Designing a nanobody against O-succinylbenzoate synthase

The surface this nanobody covers on Paenibacillus O-succinylbenzoate synthase is largely hydrophobic. Leucines and aromatic rings from helices, a loop and nearby strands lie alongside glutamates and exposed backbone groups that can form hydrogen bonds. All structures and binding outcomes here are computer predictions, not measurements.

Target sequence: MSLLSAISPVTHAVSTSNTSVHVIHSIEVFQYDNRRLALPEMDGYLHCGLLKIASHGVTGWAEYSFTDQVQHLDLVKWSRVFTSLKKCPLDQALSHIDQQQQNWGSVRSQVALEALTELRIRLQDSPDVWTSSDALINHAFLLDYTIAYYSF

Starting nanobody sequence: EVQLVESGGGLVQPGGSLRLSCAASGFTISMYAMSWVRQAPGKGLEWIGTIFRNSRTFYNPSLKSLVTISRDNSKNTLYLQMNSLRAEDTATYYCAASSRRSLRLSISWLDYWGQGTTVTVSS

Structure prediction before any mutation:
Amino acid sequence: MSLLSAISPVTHAVSTSNTSVHVIHSIEVFQYDNRRLALPEMDGYLHCGLLKIASHGVTGWAEYSFTDQVQHLDLVKWSRVFTSLKKCPLDQALSHIDQQQQNWGSVRSQVALEALTELRIRLQDSPDVWTSSDALINHAFLLDYTIAYYSF
Amino acid sequence: EVQLVESGGGLVQPGGSLRLSCAASGFTISMYAMSWVRQAPGKGLEWIGTIFRNSRTFYNPSLKSLVTISRDNSKNTLYLQMNSLRAEDTATYYCAASSRRSLRLSISWLDYWGQGTTVTVSS
Repeated sequence: MSLLSAISPVTHAVSTSNTSVHVIHSIEVFQYDNRRLALPEMDGYLHCGLLKIASHGVTGWAEYSFTDQVQHLDLVKWSRVFTSLKKCPLDQALSHIDQQQQNWGSVRSQVALEALTELRIRLQDSPDVWTSSDALINHAFLLDYTIAYYSF
Repeated sequence: EVQLVESGGGLVQPGGSLRLSCAASGFTISMYAMSWVRQAPGKGLEWIGTIFRNSRTFYNPSLKSLVTISRDNSKNTLYLQMNSLRAEDTATYYCAASSRRSLRLSISWLDYWGQGTTVTVSS
């Protein structure tokens, strides 16, 4: 059995009190150094990176990748939409992303949704799959291959 | 079916070296990012390193000087060479694979895991 098979499709209602008391307190955005990493998985993408969102000592994260006409991404400007998630209860943050999809565009909406979904699962004391994910995020490694970083 | 089997664990003295193997069947390891991860007794999982399809390797910075990951595609086998072992390296060691073609530098999803092989470092 793999560690990933422990993820359950449901059980927590959107209105459970556990999720309504968890407030997002930090957001970090990383832009990867595609040239130094030089991985085939980056072929076709000009901008790649990672979003970390934390609440209650627990983190969720997701990776983004996209190409646009701008060769140099202004990470602060691109990620500014995420400030509206700060100090927001988790259920409200998820609803906010849904309401803002047209303004944020698909990349920012999807990476925020994925990071918050992971955070939600971990806050529910789900099986050890998320412990695995934390073990696989090494902060020093991540910073070494990052060309831009911004924290909210 | 997809299967990963680790071997080569055992008892080793501090300062010693050990090479672990991970034999894969049901898929071709050169087509996947392959990782080593360990879990010390009573602790969470710790990423050791990853070898990608283009053979580039990346390591946990705290372990980088002690470990080397390699593979032998003709034997469909992944290796972890460990040197200068210490008591704190006592753990169960797992190999794992990700089939994703998307960028996953954090390796947030490992699709397949072996059963693990135990290494005990004790004088």

Residues are numbered sequentially along each chain, not by an antibody scheme. At the start, the binder's CDR2 loop lies along target residues R36 to E41, its CDR3 loop reaches target Y32, M42 and E63, and its framework residue W47 rests on target L136, N138 and F141. Each variant is made from the running best and compared with it.

1. Is binding to the target lower or higher after F58Y? Prediction: Much lower. In CDR2, binder F58 nestles among target L37, L39, F141 and Y145. Tyrosine adds only a hydroxyl, yet the variant has no reliable bound arrangement. A polar group is probably costly to bury in this oily patch. The starting design remains the running best.

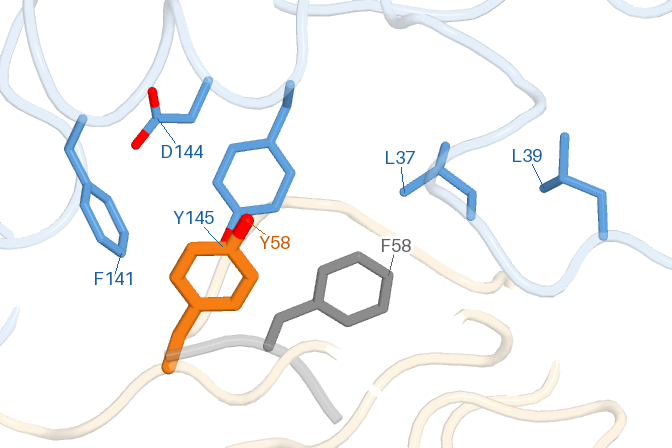
F58Y beside target L37, L39, F141 and Y145, with the old side chain in gray, the new one in orange and target residues in blue. Throughout, dashed lines are the polar contacts of just the one model drawn; the text goes by what most predictions agree on, which may be fewer bonds.

2. Does the N54F variant bind less well than the running best? Prediction: Yes, far less well. Binder N54, in CDR2, hydrogen-bonds to the backbone of target A38 and leans on P40. Phenylalanine is bulkier and its side chain cannot make that bond, which may be why the variant cannot be placed with confidence. N54 stays.

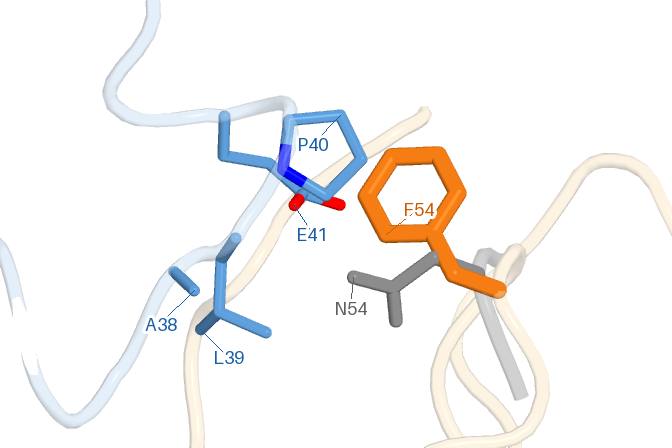
N54F, laid onto the earlier design's pose, near target A38, L39, P40 and E41.

3. Is the interaction likely to be reinforced by W109R? Prediction: Yes, likely reinforced. Binder W109, in CDR3, has no consistent contact with the target, while arginine just grazes target E118. A positive charge near that carboxylate may help, though so faint a contact is an incomplete explanation. W109R is carried forward in the new running best.

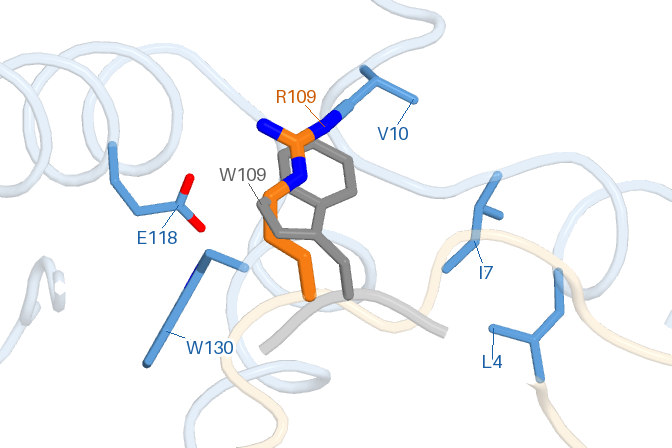
W109R with target L4, I7, V10, E118 and W130.

4. What is the expected effect of R56I on binding? Prediction: Binding should diminish sharply. In CDR2, binder R56 hydrogen-bonds to the backbone of target R36 and L37. Isoleucine is short and branched, with no side-chain donor, and no dependable complex emerges. Losing that hold on the backbone is a plausible cause. R56 is kept.

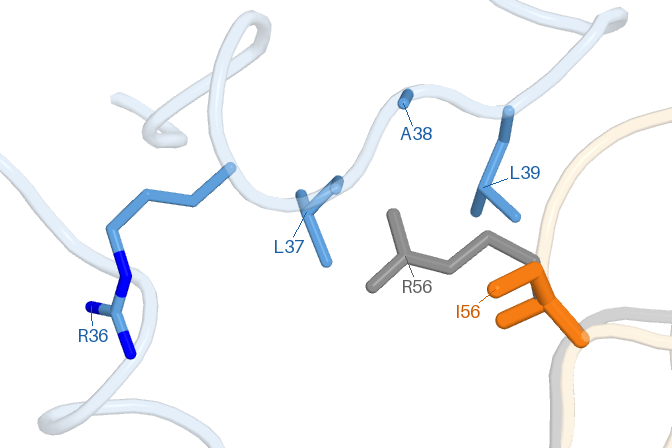
R56I, superimposed on the earlier design's pose, with target R36, L37, A38 and L39.

5. Is binding lower or higher after F58I? Prediction: Much lower. This CDR2 replacement stays hydrophobic but removes the ring that lies against target L37, L39, F141 and Y145, and the binder's placement becomes uncertain. Taken with the tyrosine variant, this suggests that the patch needs a broad, flat shape as well as nonpolar chemistry. F58 stays.

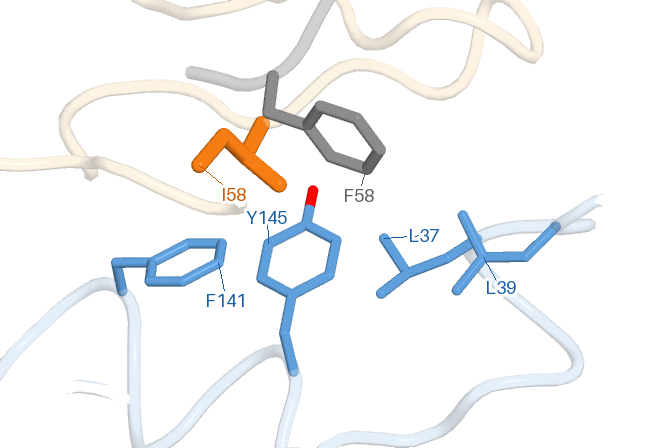
F58I among target L37, L39, F141 and Y145.

6. Does F58Y, now made alongside W109R, bind less well than the running best? Prediction: Yes, far less well. Phenylalanine's fit against target L37, L39, F141 and Y145 again gives way to an unreliable arrangement. The arginine in CDR3 evidently does not compensate for a hydroxyl at this CDR2 position, and the replacement is dropped.

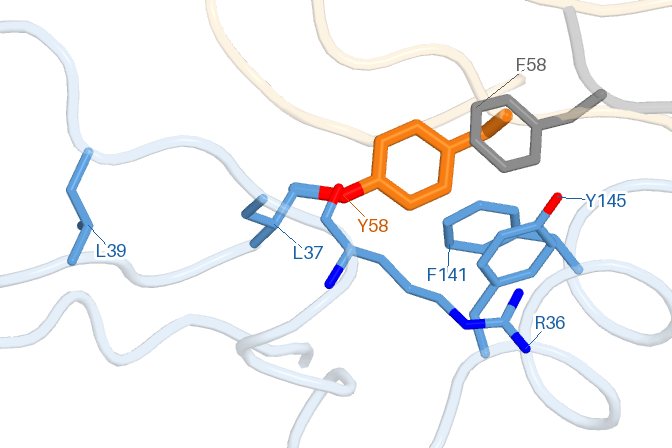
F58Y with target R36, L37, L39, F141 and Y145.

7. Is R104K likely to reinforce the interaction? Prediction: No, it is likely to undermine it severely. Binder R104, in CDR3, forms a salt bridge with target E63. Lysine preserves the charge but yields no trustworthy complex. Positive charge alone is apparently not enough here, and the side chain's shape may matter. The running best is unchanged.

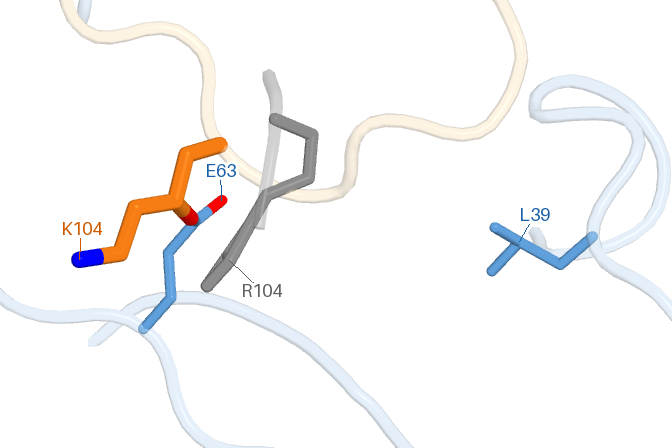
R104K near target L39 and E63.

8. What effect is R104L expected to have? Prediction: It should enhance binding. The salt bridge to target E63 goes, and leucine instead settles against target Y32, L37 and F141, with a backbone hydrogen bond to E63. The binder shifts as well. Its L103 gains a backbone hydrogen bond to target E63, and its L105 moves from target Y32 and L37 to L50 and W61. The likely lesson is that position 104 can reach a hydrophobic patch, which would suit leucine far more than lysine, while backbone bonding keeps E63 engaged. R104L joins W109R in the running best.

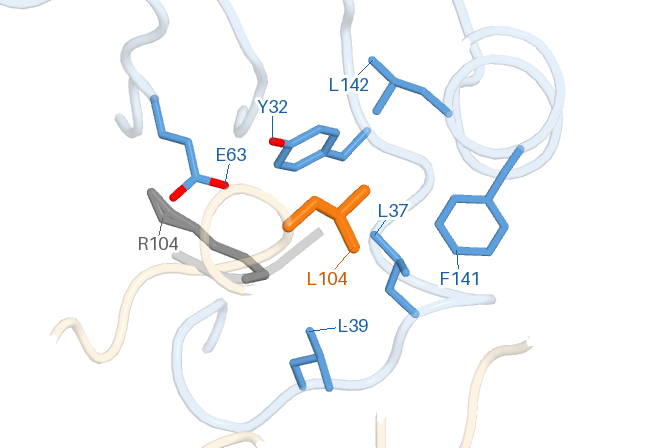
R104L with target Y32, L37, L39, E63, F141 and L142.

9. Does binding end up lower or higher after F52L? Prediction: Much lower. Binder F52, in CDR2, presses against target L39. The smaller leucine only brushes target L39 and E41, and the nanobody adopts a different pose. The aromatic ring may supply the reach that seats this loop properly. F52 is retained.

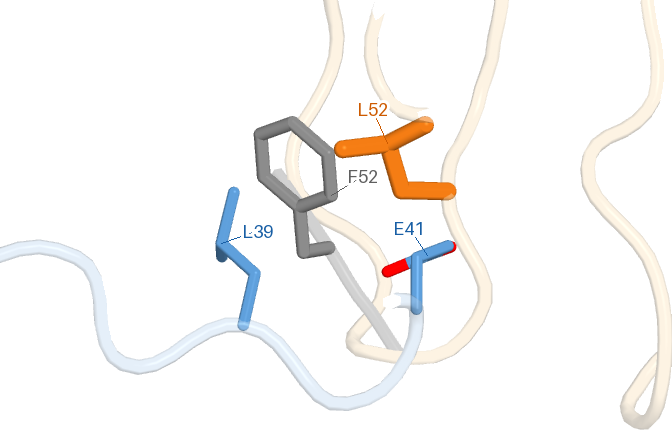
F52L beside target L39 and E41.

10. Does the R109Y variant bind less well than the running best? Prediction: Yes, less well. In the current pose, binder R109 lies against target W61 and hydrogen-bonds to its backbone. Tyrosine keeps the packing but loses the bond, and elsewhere in CDR3, L105 loses its backbone hydrogen bond to target E63. Arginine's long, hydrogen-donating side chain seems to help anchor the loop, and it stays.

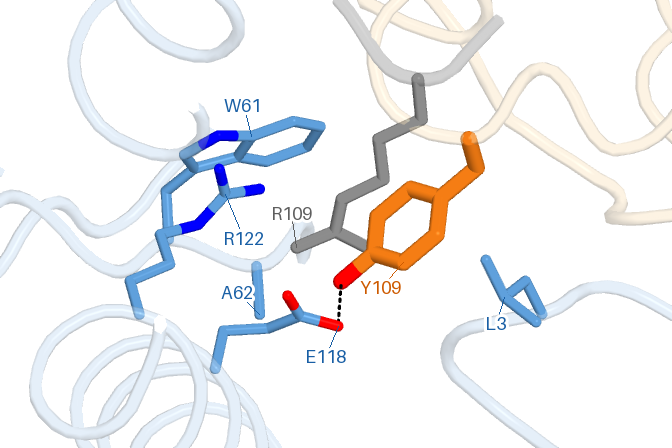
R109Y with target L3, W61, A62, E118 and R122.

11. Is the interaction likely to be reinforced by L103V? Prediction: No, likely left much as it is. Binder L103, in CDR3, touches target Y32, E41, M42, C48 and E63. Valine touches Y32, L39 and M42 and keeps the backbone hydrogen bond to E63. As the pose shifts, binder L104 trades target Y32 and L37 for L50, binder S106 and I107 meet target W61 and S133 respectively, and binder P61 leaves target F141. Gains and losses appear to cancel, and the running best keeps L103.

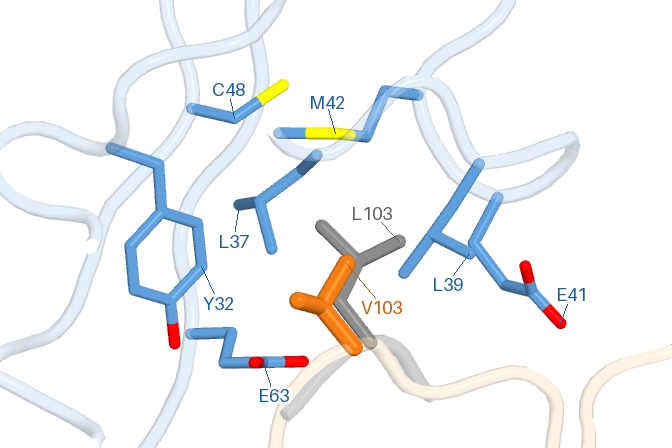
L103V with target Y32, L39, E41, M42, C48 and E63.

12. In short, what should L103I do to binding? Prediction: It should have essentially no effect. Isoleucine retains leucine's packing against target Y32, E41 and M42 and the backbone bond to E63, but no longer reaches C48. The pose shifts again, with binder L104 moving from target Y32 and L37 to L50 and W61, and binder P61 leaving target F141. Position 103 seems to accept several aliphatic shapes. The replacement is not carried forward.

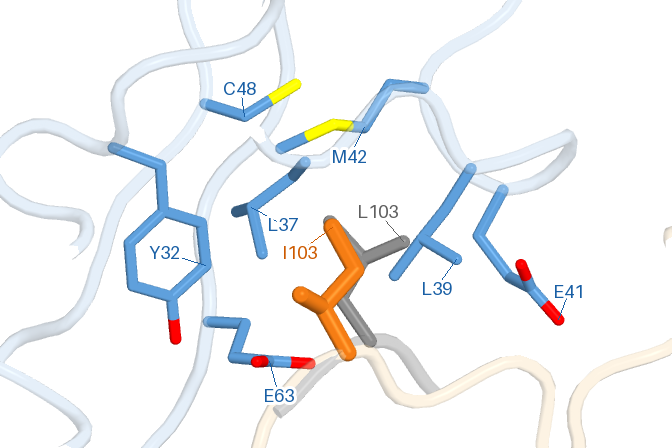
L103I among target Y32, L39, E41, M42, C48 and E63.

13. Is binding lower or higher after R53F? Prediction: Much lower. Binder R53, in CDR2, makes a salt bridge with target E41. Phenylalanine has no charge to offer that carboxylate, and the variant finds no convincing position on the target. The charge pair probably matters, although a poor fit of the ring could also contribute. R53 stays.

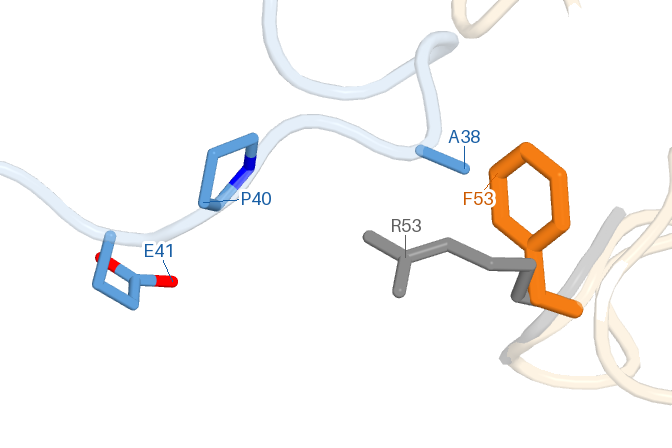
R53F near target A38, P40 and E41.

14. Does the N54D variant bind less well than the running best? Prediction: Yes, far less well. Binder N54 sits against target P40 and bonds to the backbone of A38, whereas aspartate leaves the complex uncertain. It is nearly the same size as asparagine, but it lacks the amide's hydrogen-bond donor and carries a negative charge. Since phenylalanine also fares badly, donating to the target backbone is probably what counts at this CDR2 position. N54 is kept.

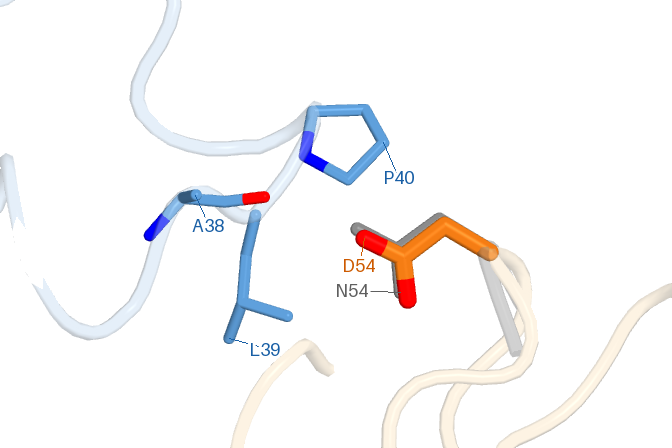
N54D, laid onto the earlier design's pose, with target A38, L39 and P40.

15. Is M31S likely to reinforce the interaction? Prediction: Yes, it likely does. Neither methionine nor the small, polar serine makes a lasting target contact from this CDR1 position. Elsewhere, binder R101 comes to rest against target E41. The effect may be indirect, and the contacts do not really explain it. M31S is carried forward.

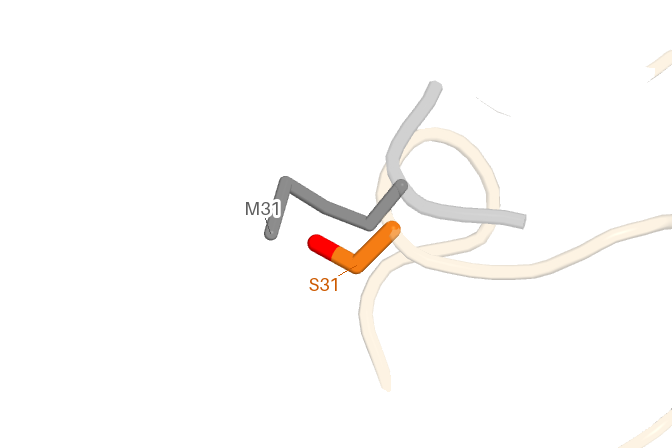
M31S, with no target residue close enough to be drawn.

The best design overall combines M31S, R104L and W109R. It is predicted to bind far better than the start, and its interface is modelled with confidence.

Final sequence: EVQLVESGGGLVQPGGSLRLSCAASGFTISSYAMSWVRQAPGKGLEWIGTIFRNSRTFYNPSLKSLVTISRDNSKNTLYLQMNSLRAEDTATYYCAASSRRSLLLSISRLDYWGQGTTVTVSS

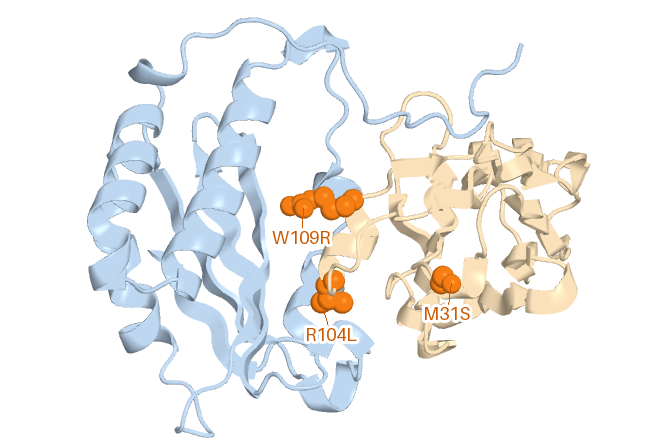
The whole final complex, with the target in pale blue, the binder in pale orange and the side chains that differ from the start as orange spheres.

So what does this target want from a binder? In CDR2, the predictions favor a close chemical match: phenylalanine at 52 against target L39, phenylalanine at 58 in the patch around target L37 and F141, arginine at 53 opposite target E41, and N54 and R56 bonding to the target backbone. Binder framework residues V37, W47 and W113 cover target L136 in the final model, though no variant tests them.

In CDR3, the predictions favor a hydrophobic run from 103 to 105 that holds target E63 through backbone hydrogen bonds. Leucine, valine and isoleucine serve about equally at 103, and leucine is preferred to arginine at 104. Arginine is favored at 109, where the final model has it bonding to the backbone of target W61 and forming a salt bridge with E118. In CDR1, serine is favored over methionine at 31, for unclear reasons.

The predictions argue against lysine at 104, tryptophan or tyrosine at 109, a hydroxyl on the ring at 58, and aliphatic substitutes for the rings at 52 and 58. They also disfavor removing the charge at 53 or the hydrogen-bond donors at 54 and 56, even when, as with N54D, the replacement looks conservative.